Engineer: The surface this nanobody covers is made of strands and the loops around them, on a thiamine phosphate synthase/TenI domain-containing protein from Candidatus Pelagibacterales. Both chains are numbered sequentially as shown.

Target, possibly a single domain: MPKNIALIYRNYEKKPSKLLITKIRNYCKKREIKFYLANNYKMAVNLNLDGVYLPSFNKQIIFNIFSKRKNFLVLGSAHNIQEIITKQKQGCKLIFLAPIFKVNKKKHFLGINKFNQLSVNKKINFIALGGINNLNIKKINLLNCYGFAGISWIKKNGLRKLRPFLNCLNLQ

Starting nanobody: EVQLVESGGGLVQAGGSLRLFCAASGFTVSSEEMAWLRQAPGKRREWVALISPGGGTFYADSVKDRFTISRDNAKNTVSLQMNSLKPEDTAIYFCARLYFDLPDLWGQGTQVTVSS

Folding the sequences together gives this model.
């Protein structure tokens, strides 16, 4: 896998297999791939993962969050200003805003103006996600974003310009 | 053309049960992250339940142990079994497909009314 790839384990089972997560961690370490676990702060810290991912529907404020490692990163996703505020309270340093462009011809996408409205005057780095393809990739330059991501983008374009943050892989 | 259509809503007595269905067309539910959300009168839409392609689930604390999300790959549907219903479960229930945990497709919703 290219170096600009991160894995986020998002199989939202209550207790993910510690053995499986350890195997994925070791795989990622050997390849210099960042590895994040959804929701389970304790396991992410105990297994020395690169951080945790907090989906938009997770509204819990965790009292025992500590990031003693300077490289432990809290990621989040959001659709609107209220969810962004929640992610800030949860300690997220990077927030995915999605979908930025139209996906599957549906009405729920942000577009450039809304993305920039949501990201203005925030002390958080925002990552553009959703609907990014070869036809609209240059429009990323119009966004106030730290970077962008896509799930299938690696196969088609590799890891190219504009410091793409990651293609995100869903693991079962 | 991709579409989600909810059904199964209605009026039910407190303590009763109801099963909601979500029929998908234009894509395969087994390969997608699918969810149920609800919106009560005068309230914001809230997450209810989620099922991942690998079978993992997530439930809001308010419905945990009472609601069960599942899918039927043969019928290309997602369902929500709702037991021990309470008046505060009264809401319009929406089925959604997610892209990286964010809705990118949802239906018109189905009304569930729980009387005391």

How do they meet?

Analyst: The binder's CDR3 lays Phe100 against the target's strand residues, while neighboring Asp101 forms a salt bridge with target Arg10. CDR2 covers target Asn11, Tyr12 and Phe57. All structures and binding outcomes here are computational estimates, and none has been measured.

Engineer: How does a candidate with F58Y in CDR2 and F100I and D101Y in CDR3 fare?

Analyst: It is predicted to bind more weakly, and has no reliable pose. It gives up Phe100's ring against target Tyr53 and Phe96, along with the charge Asp101 offers target Arg10. Either loss could matter, as could the hydroxyl added beside target Phe57. The starting design remains the incumbent.

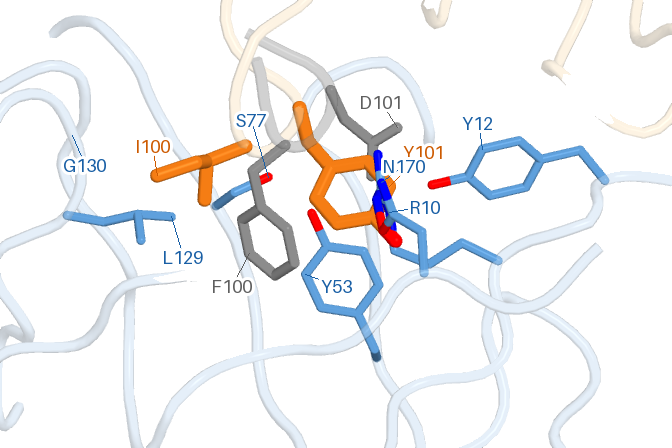
D101Y and F100I are overlaid on the earlier pose near target Arg10, Tyr12 and Tyr53, with old side chains gray, new ones orange and target residues blue. Each close-up shows one of several predicted models, with close polar atoms joined by dashes; the text goes by what most predictions agree on, which may be fewer bonds.

Engineer: What about D104I in CDR3?

Analyst: Predicted binding is improved. Asp104 only grazes target Lys106, whereas isoleucine rests against target Pro99, and binder Tyr99 gains contact with target Val103. A little-used charge seems to give way to useful nonpolar contact. This becomes the incumbent.

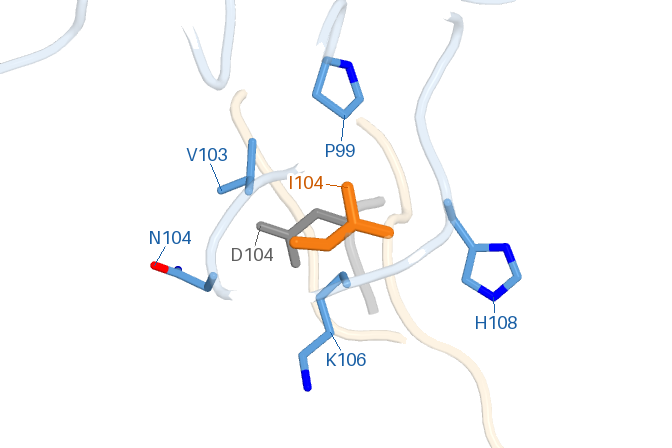
D104I is shown with target Pro99, Val103 and Lys106.

Engineer: And F58Y, F100L and I104V together?

Analyst: The predicted effect is strongly negative, with no dependable pose. Leucine lacks the broad face that Phe100 presents to the target's strands, and valine shortens the side chain touching target Pro99. Both could loosen the fit, though neither can be separated from F58Y.

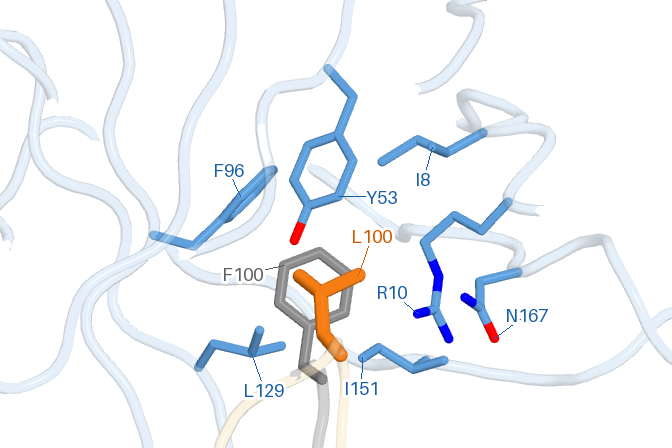
F100L is shown with target Ile8, Tyr53, Phe96 and Leu129.

Engineer: What if F58Y and F100L come with L105F in CDR3?

Analyst: That is predicted to be very damaging, and the placement is uncertain. Binder Leu105, which lies against target Lys106, becomes a bulkier ring. Since Ile104 is intact here, suspicion falls on the substitutions shared with the previous candidate, without singling out either.

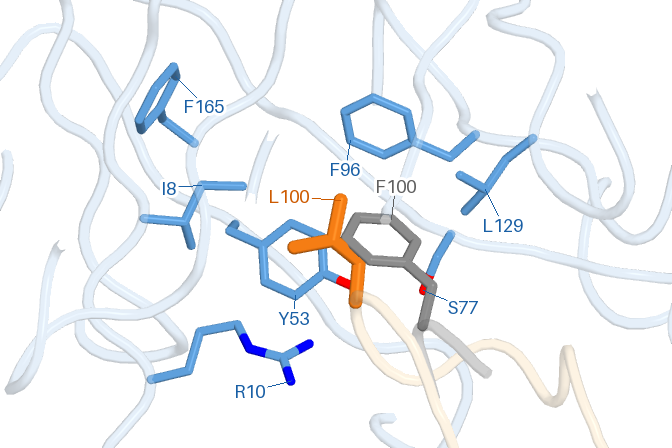
F100L is shown with target Arg10, Tyr53, Ser77 and Phe96.

Engineer: What does L102S in CDR3 do alone?

Analyst: It is predicted to impair binding severely. Leu102 sits against target Ala78, His79 and Ala98, and serine may be too short to reach them. Without a trustworthy pose, that remains an inference.

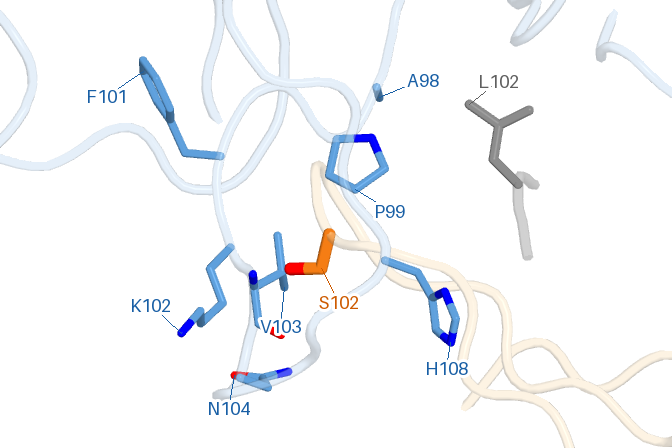
L102S is overlaid on the earlier pose near target Ala98, Pro99 and Val103.

Engineer: And F100M by itself?

Analyst: Predicted binding is reduced. Methionine keeps contact with target Tyr53, Phe96, Leu129 and Ile151, but loses Ile8, Arg10 and Ser77. Binder Tyr99 also loses its contact with target Ile151, and binder Asp101 its packing against target Tyr12.

There are gains elsewhere, including a salt bridge from binder Glu33 to target Arg160 and contact between binder Pro53 and target Trp153, but they do not compensate. A flexible chain apparently fills this site less well than a flat ring.

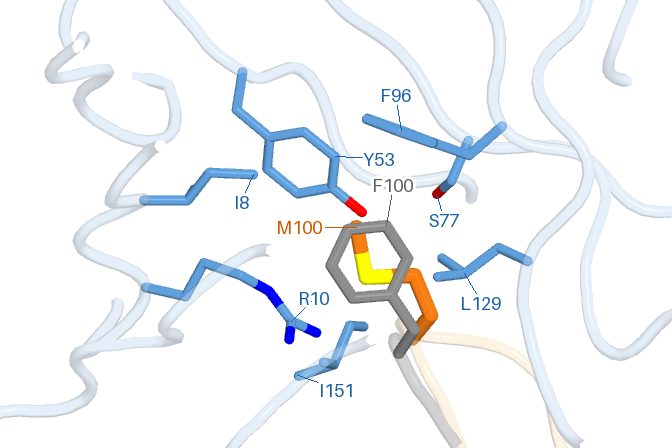
F100M is shown with target Ile8, Arg10, Tyr53 and Phe96.

Engineer: How about F58Y, F100W and D101N?

Analyst: This candidate is predicted to bind much more weakly, with no settled pose. Tryptophan is aromatic but may be too large for Phe100's site. Asparagine resembles Asp101 in shape, yet cannot form its salt bridge with target Arg10. The individual costs are unknown.

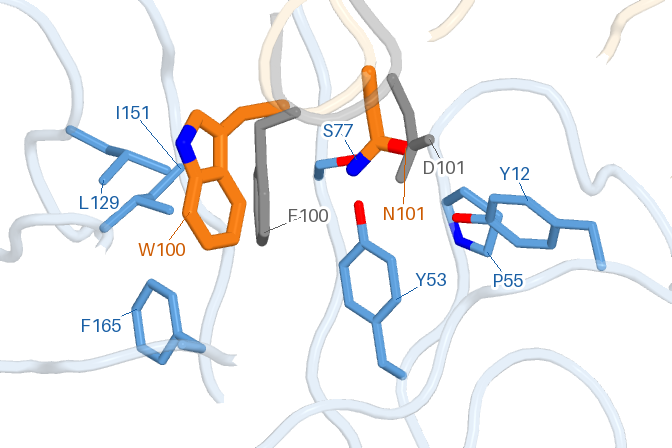
F100W and D101N are overlaid on the earlier pose near target Tyr12, Tyr53 and Leu129.

Engineer: What happens with L50I and F58L in CDR2, plus Y99G in CDR3?

Analyst: Predicted binding is sharply reduced, and the pose is unresolved. Glycine removes the ring lying against target Val103, Leu129, Gly130 and Ile151, and may make CDR3 floppier. The other substitutions reshape the side chains touching target Phe57, so they could contribute too.

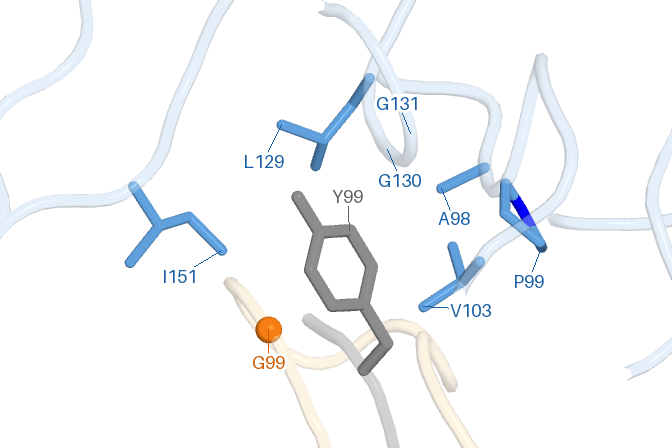
Y99G is shown with target Val103, Leu129, Gly130 and Ile151.

Engineer: And F100L, D101P and L105F?

Analyst: Together they are predicted to be highly damaging, with no reliable placement. Proline restricts the backbone and cannot reproduce Asp101's salt bridge or its side-chain hydrogen bonds to target Tyr12 and Tyr53. That is a plausible cause, though Phe100's ring is also gone and position 105 is bulkier.

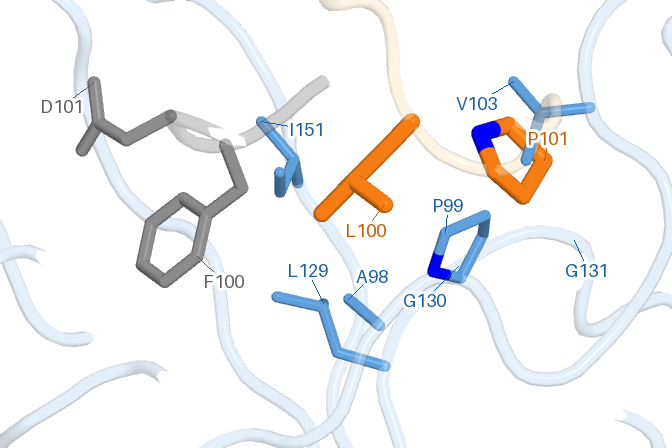
F100L and D101P are overlaid on the earlier pose near target Ala98, Leu129 and Ile151.

Engineer: What does T57N in CDR2 do?

Analyst: The predicted effect is negative. Binder Thr57 shares a backbone-to-backbone hydrogen bond with target Tyr12, whereas asparagine hardly reaches that residue. Threonine's branched side chain may help hold the backbone in position for the bond.

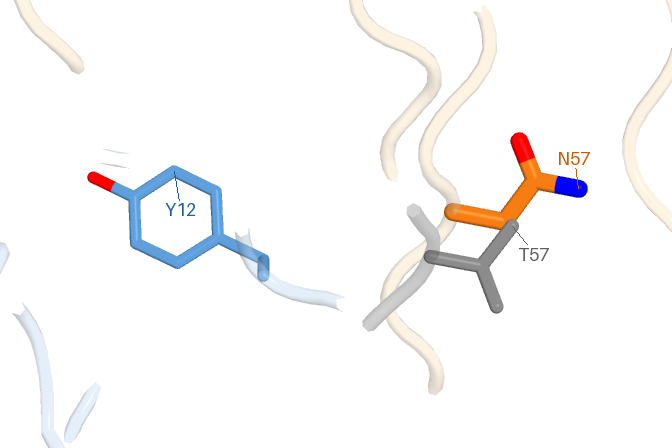
T57N is shown with target Tyr12.

Engineer: How do F100M, D101L and L102Q fare together?

Analyst: They are predicted to impair binding greatly, leaving no credible pose. F100M is already unfavorable alone. Here leucine also replaces Asp101's charged, hydrogen-bonding group, and glutamine puts a longer, polar chain beside target His79. Either could account for the further decline.

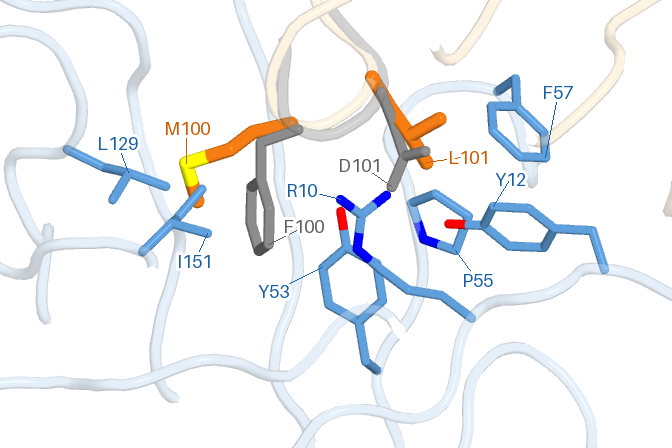
D101L and F100M are overlaid on the earlier pose near target Arg10, Tyr12 and Tyr53.

Engineer: And S52R in CDR2?

Analyst: It is predicted to bind more weakly. Ser52 hydrogen-bonds to the backbone of target Asn11. Arginine instead bonds to the backbone of target Arg10 and Pro164 and lies against Arg10 and Tyr12, while binder Phe58 also gains contact with target Tyr12. But its positive charge sits close to that of target Arg10, and repulsion may outweigh the gains.

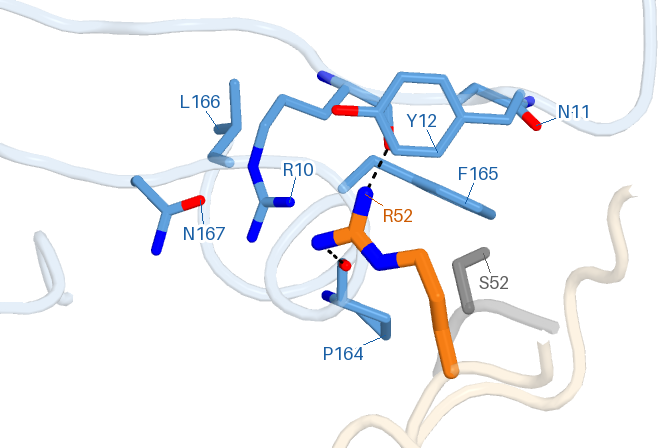
S52R is shown with target Arg10, Asn11, Tyr12 and Pro164.

Engineer: What about S31T in CDR1, with Y99S and F100V?

Analyst: Predicted binding falls steeply, and no pose is convincing. Binder Ser31 has no consistent target contact, so the likelier cause is shrinking both CDR3 rings, which cover the patch around target Leu129 and Ile151.

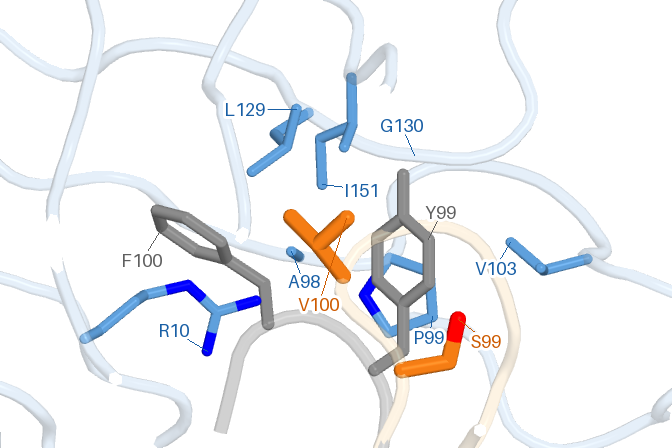
F100V and Y99S are overlaid on the earlier pose near target Arg10, Leu129 and Ile151.

Engineer: And G54L and F58I in CDR2, with R97T in CDR3?

Analyst: This combination is predicted to be advantageous. Gly54 has no lasting contact, whereas leucine reaches target Asn11 and Phe165. Ile58 retains Phe58's contact with target Phe57 and adds Tyr12. Arg97 only brushes target Asn104, while threonine lies against target Lys106.

Binder Phe27 and Ile104 also gain contact with that lysine, and binder Glu32 forms a salt bridge to it. Removing arginine's positive charge may let the lysine approach, although no substitution can take sole credit. All three carry forward, with Ile104, in the new incumbent.

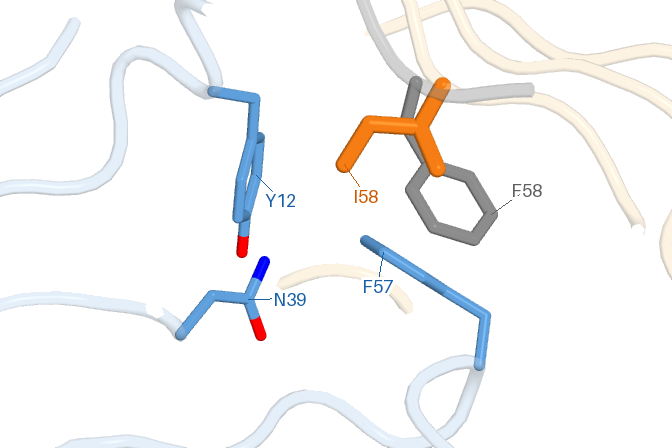
F58I is shown with target Tyr12, Asn39 and Phe57.

Engineer: What follows from L54I, L102N and I104D?

Analyst: They are predicted to improve binding, and this becomes the incumbent. Ile54 keeps target Phe165 and exchanges Asn11 for Pro164. Asn102 gives up leucine's contacts with target Ala78 and Ala98 but hydrogen-bonds to His79, suggesting that a polar group suits this position if it has the right reach.

Asp104 loses isoleucine's contact with target Val103, but keeps Pro99 and a backbone hydrogen bond with His108, and forms a salt bridge with Lys106. The starting aspartate hardly touches that lysine, so its value seems to depend on its surroundings. Binder Thr97 now hydrogen-bonds to the same lysine as binder Phe27 leaves it, and binder Phe100 gains target Asn167. Again, the credit cannot be divided.

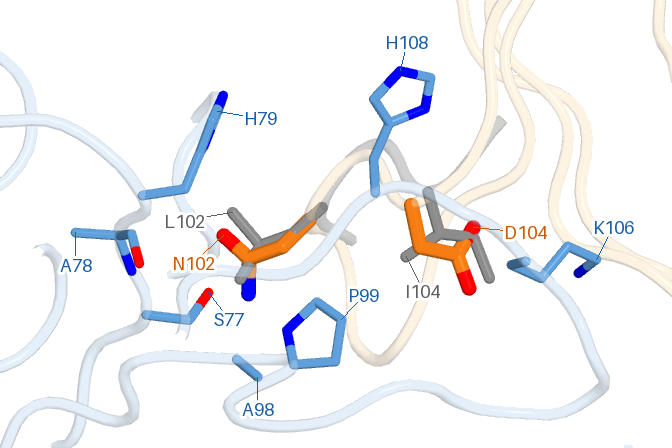
L102N and I104D are shown with target His79, Pro99, Lys106 and His108.

Engineer: How about I58V, Y99G and F100Q?

Analyst: The predicted effect is heavily negative, without a reliable pose. Valine offers less to target Tyr12 and Phe57, glycine removes Tyr99's ring, and glutamine brings a polar group into Phe100's largely hydrophobic site. All three could cost nonpolar contact.

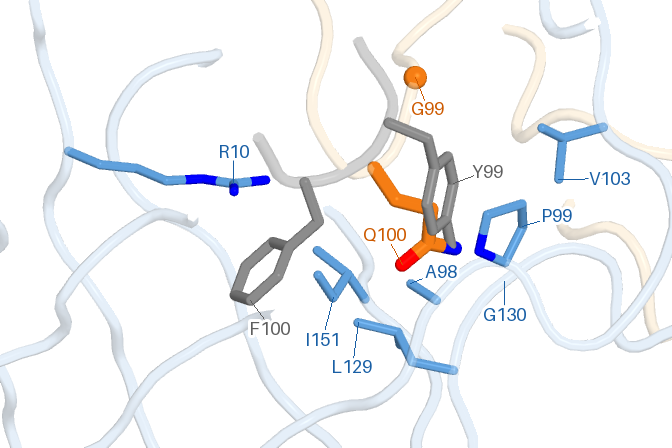
F100Q and Y99G are shown with target Arg10, Val103, Leu129 and Ile151.

Engineer: And Y99F, F100H and D104W?

Analyst: This candidate is predicted to bind far more weakly, with its placement uncertain. Position 99 loses a hydroxyl, position 100 gets a smaller, more polar ring, and tryptophan cannot keep Asp104's salt bridge to target Lys106. Which matters most is unresolved.

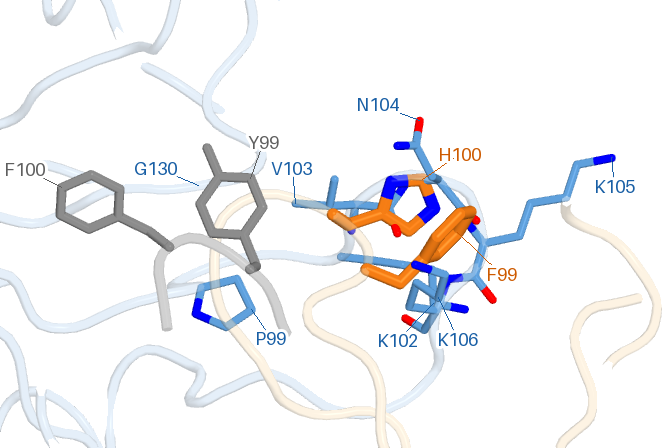
F100H and Y99F are overlaid on the earlier pose near target Pro99, Val103 and Lys106.

Engineer: Which design is best overall?

Analyst: The incumbent, which differs from the start by G54I, F58I, R97T and L102N, with position 104 back at aspartate. Its predicted binding is greatly improved over the start, though confidence in the modelled interface is moderate.

Final nanobody: EVQLVESGGGLVQAGGSLRLFCAASGFTVSSEEMAWLRQAPGKRREWVALISPIGGTIYADSVKDRFTISRDNAKNTVSLQMNSLKPEDTAIYFCATLYFDNPDLWGQGTQVTVSS

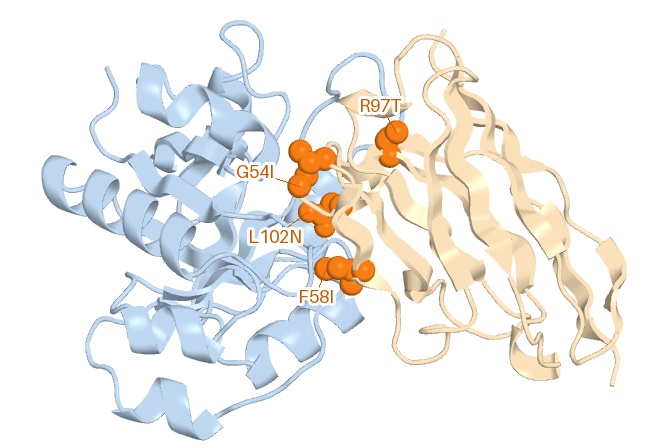
The whole final complex is shown with the target pale blue, the binder pale orange and side chains that differ from the start as orange spheres.

Engineer: What does this target want from a binder?

Analyst: The predictions favor a CDR3 built around Phe100 against the target's strands, Tyr99 over the nonpolar patch beside them, and acidic Asp101 facing target Arg10, Tyr12 and Tyr53. Every candidate altering these loses ground, though only position 100 is changed alone.

Around that core, they favor aliphatic side chains at binder positions 54 and 58, against target Phe165 and Phe57 respectively, and leucine or asparagine at 102 to reach target His79. Target Lys106 is well matched by the binder's neutral Thr97 and acidic Glu32 and Asp104, while isoleucine at 104 is favored in the starting background.

They argue against losing the central rings or Asp101's charge, shrinking position 102 to serine, disturbing binder Thr57's backbone hydrogen bond, and placing a positive charge at binder position 52 beside target Arg10.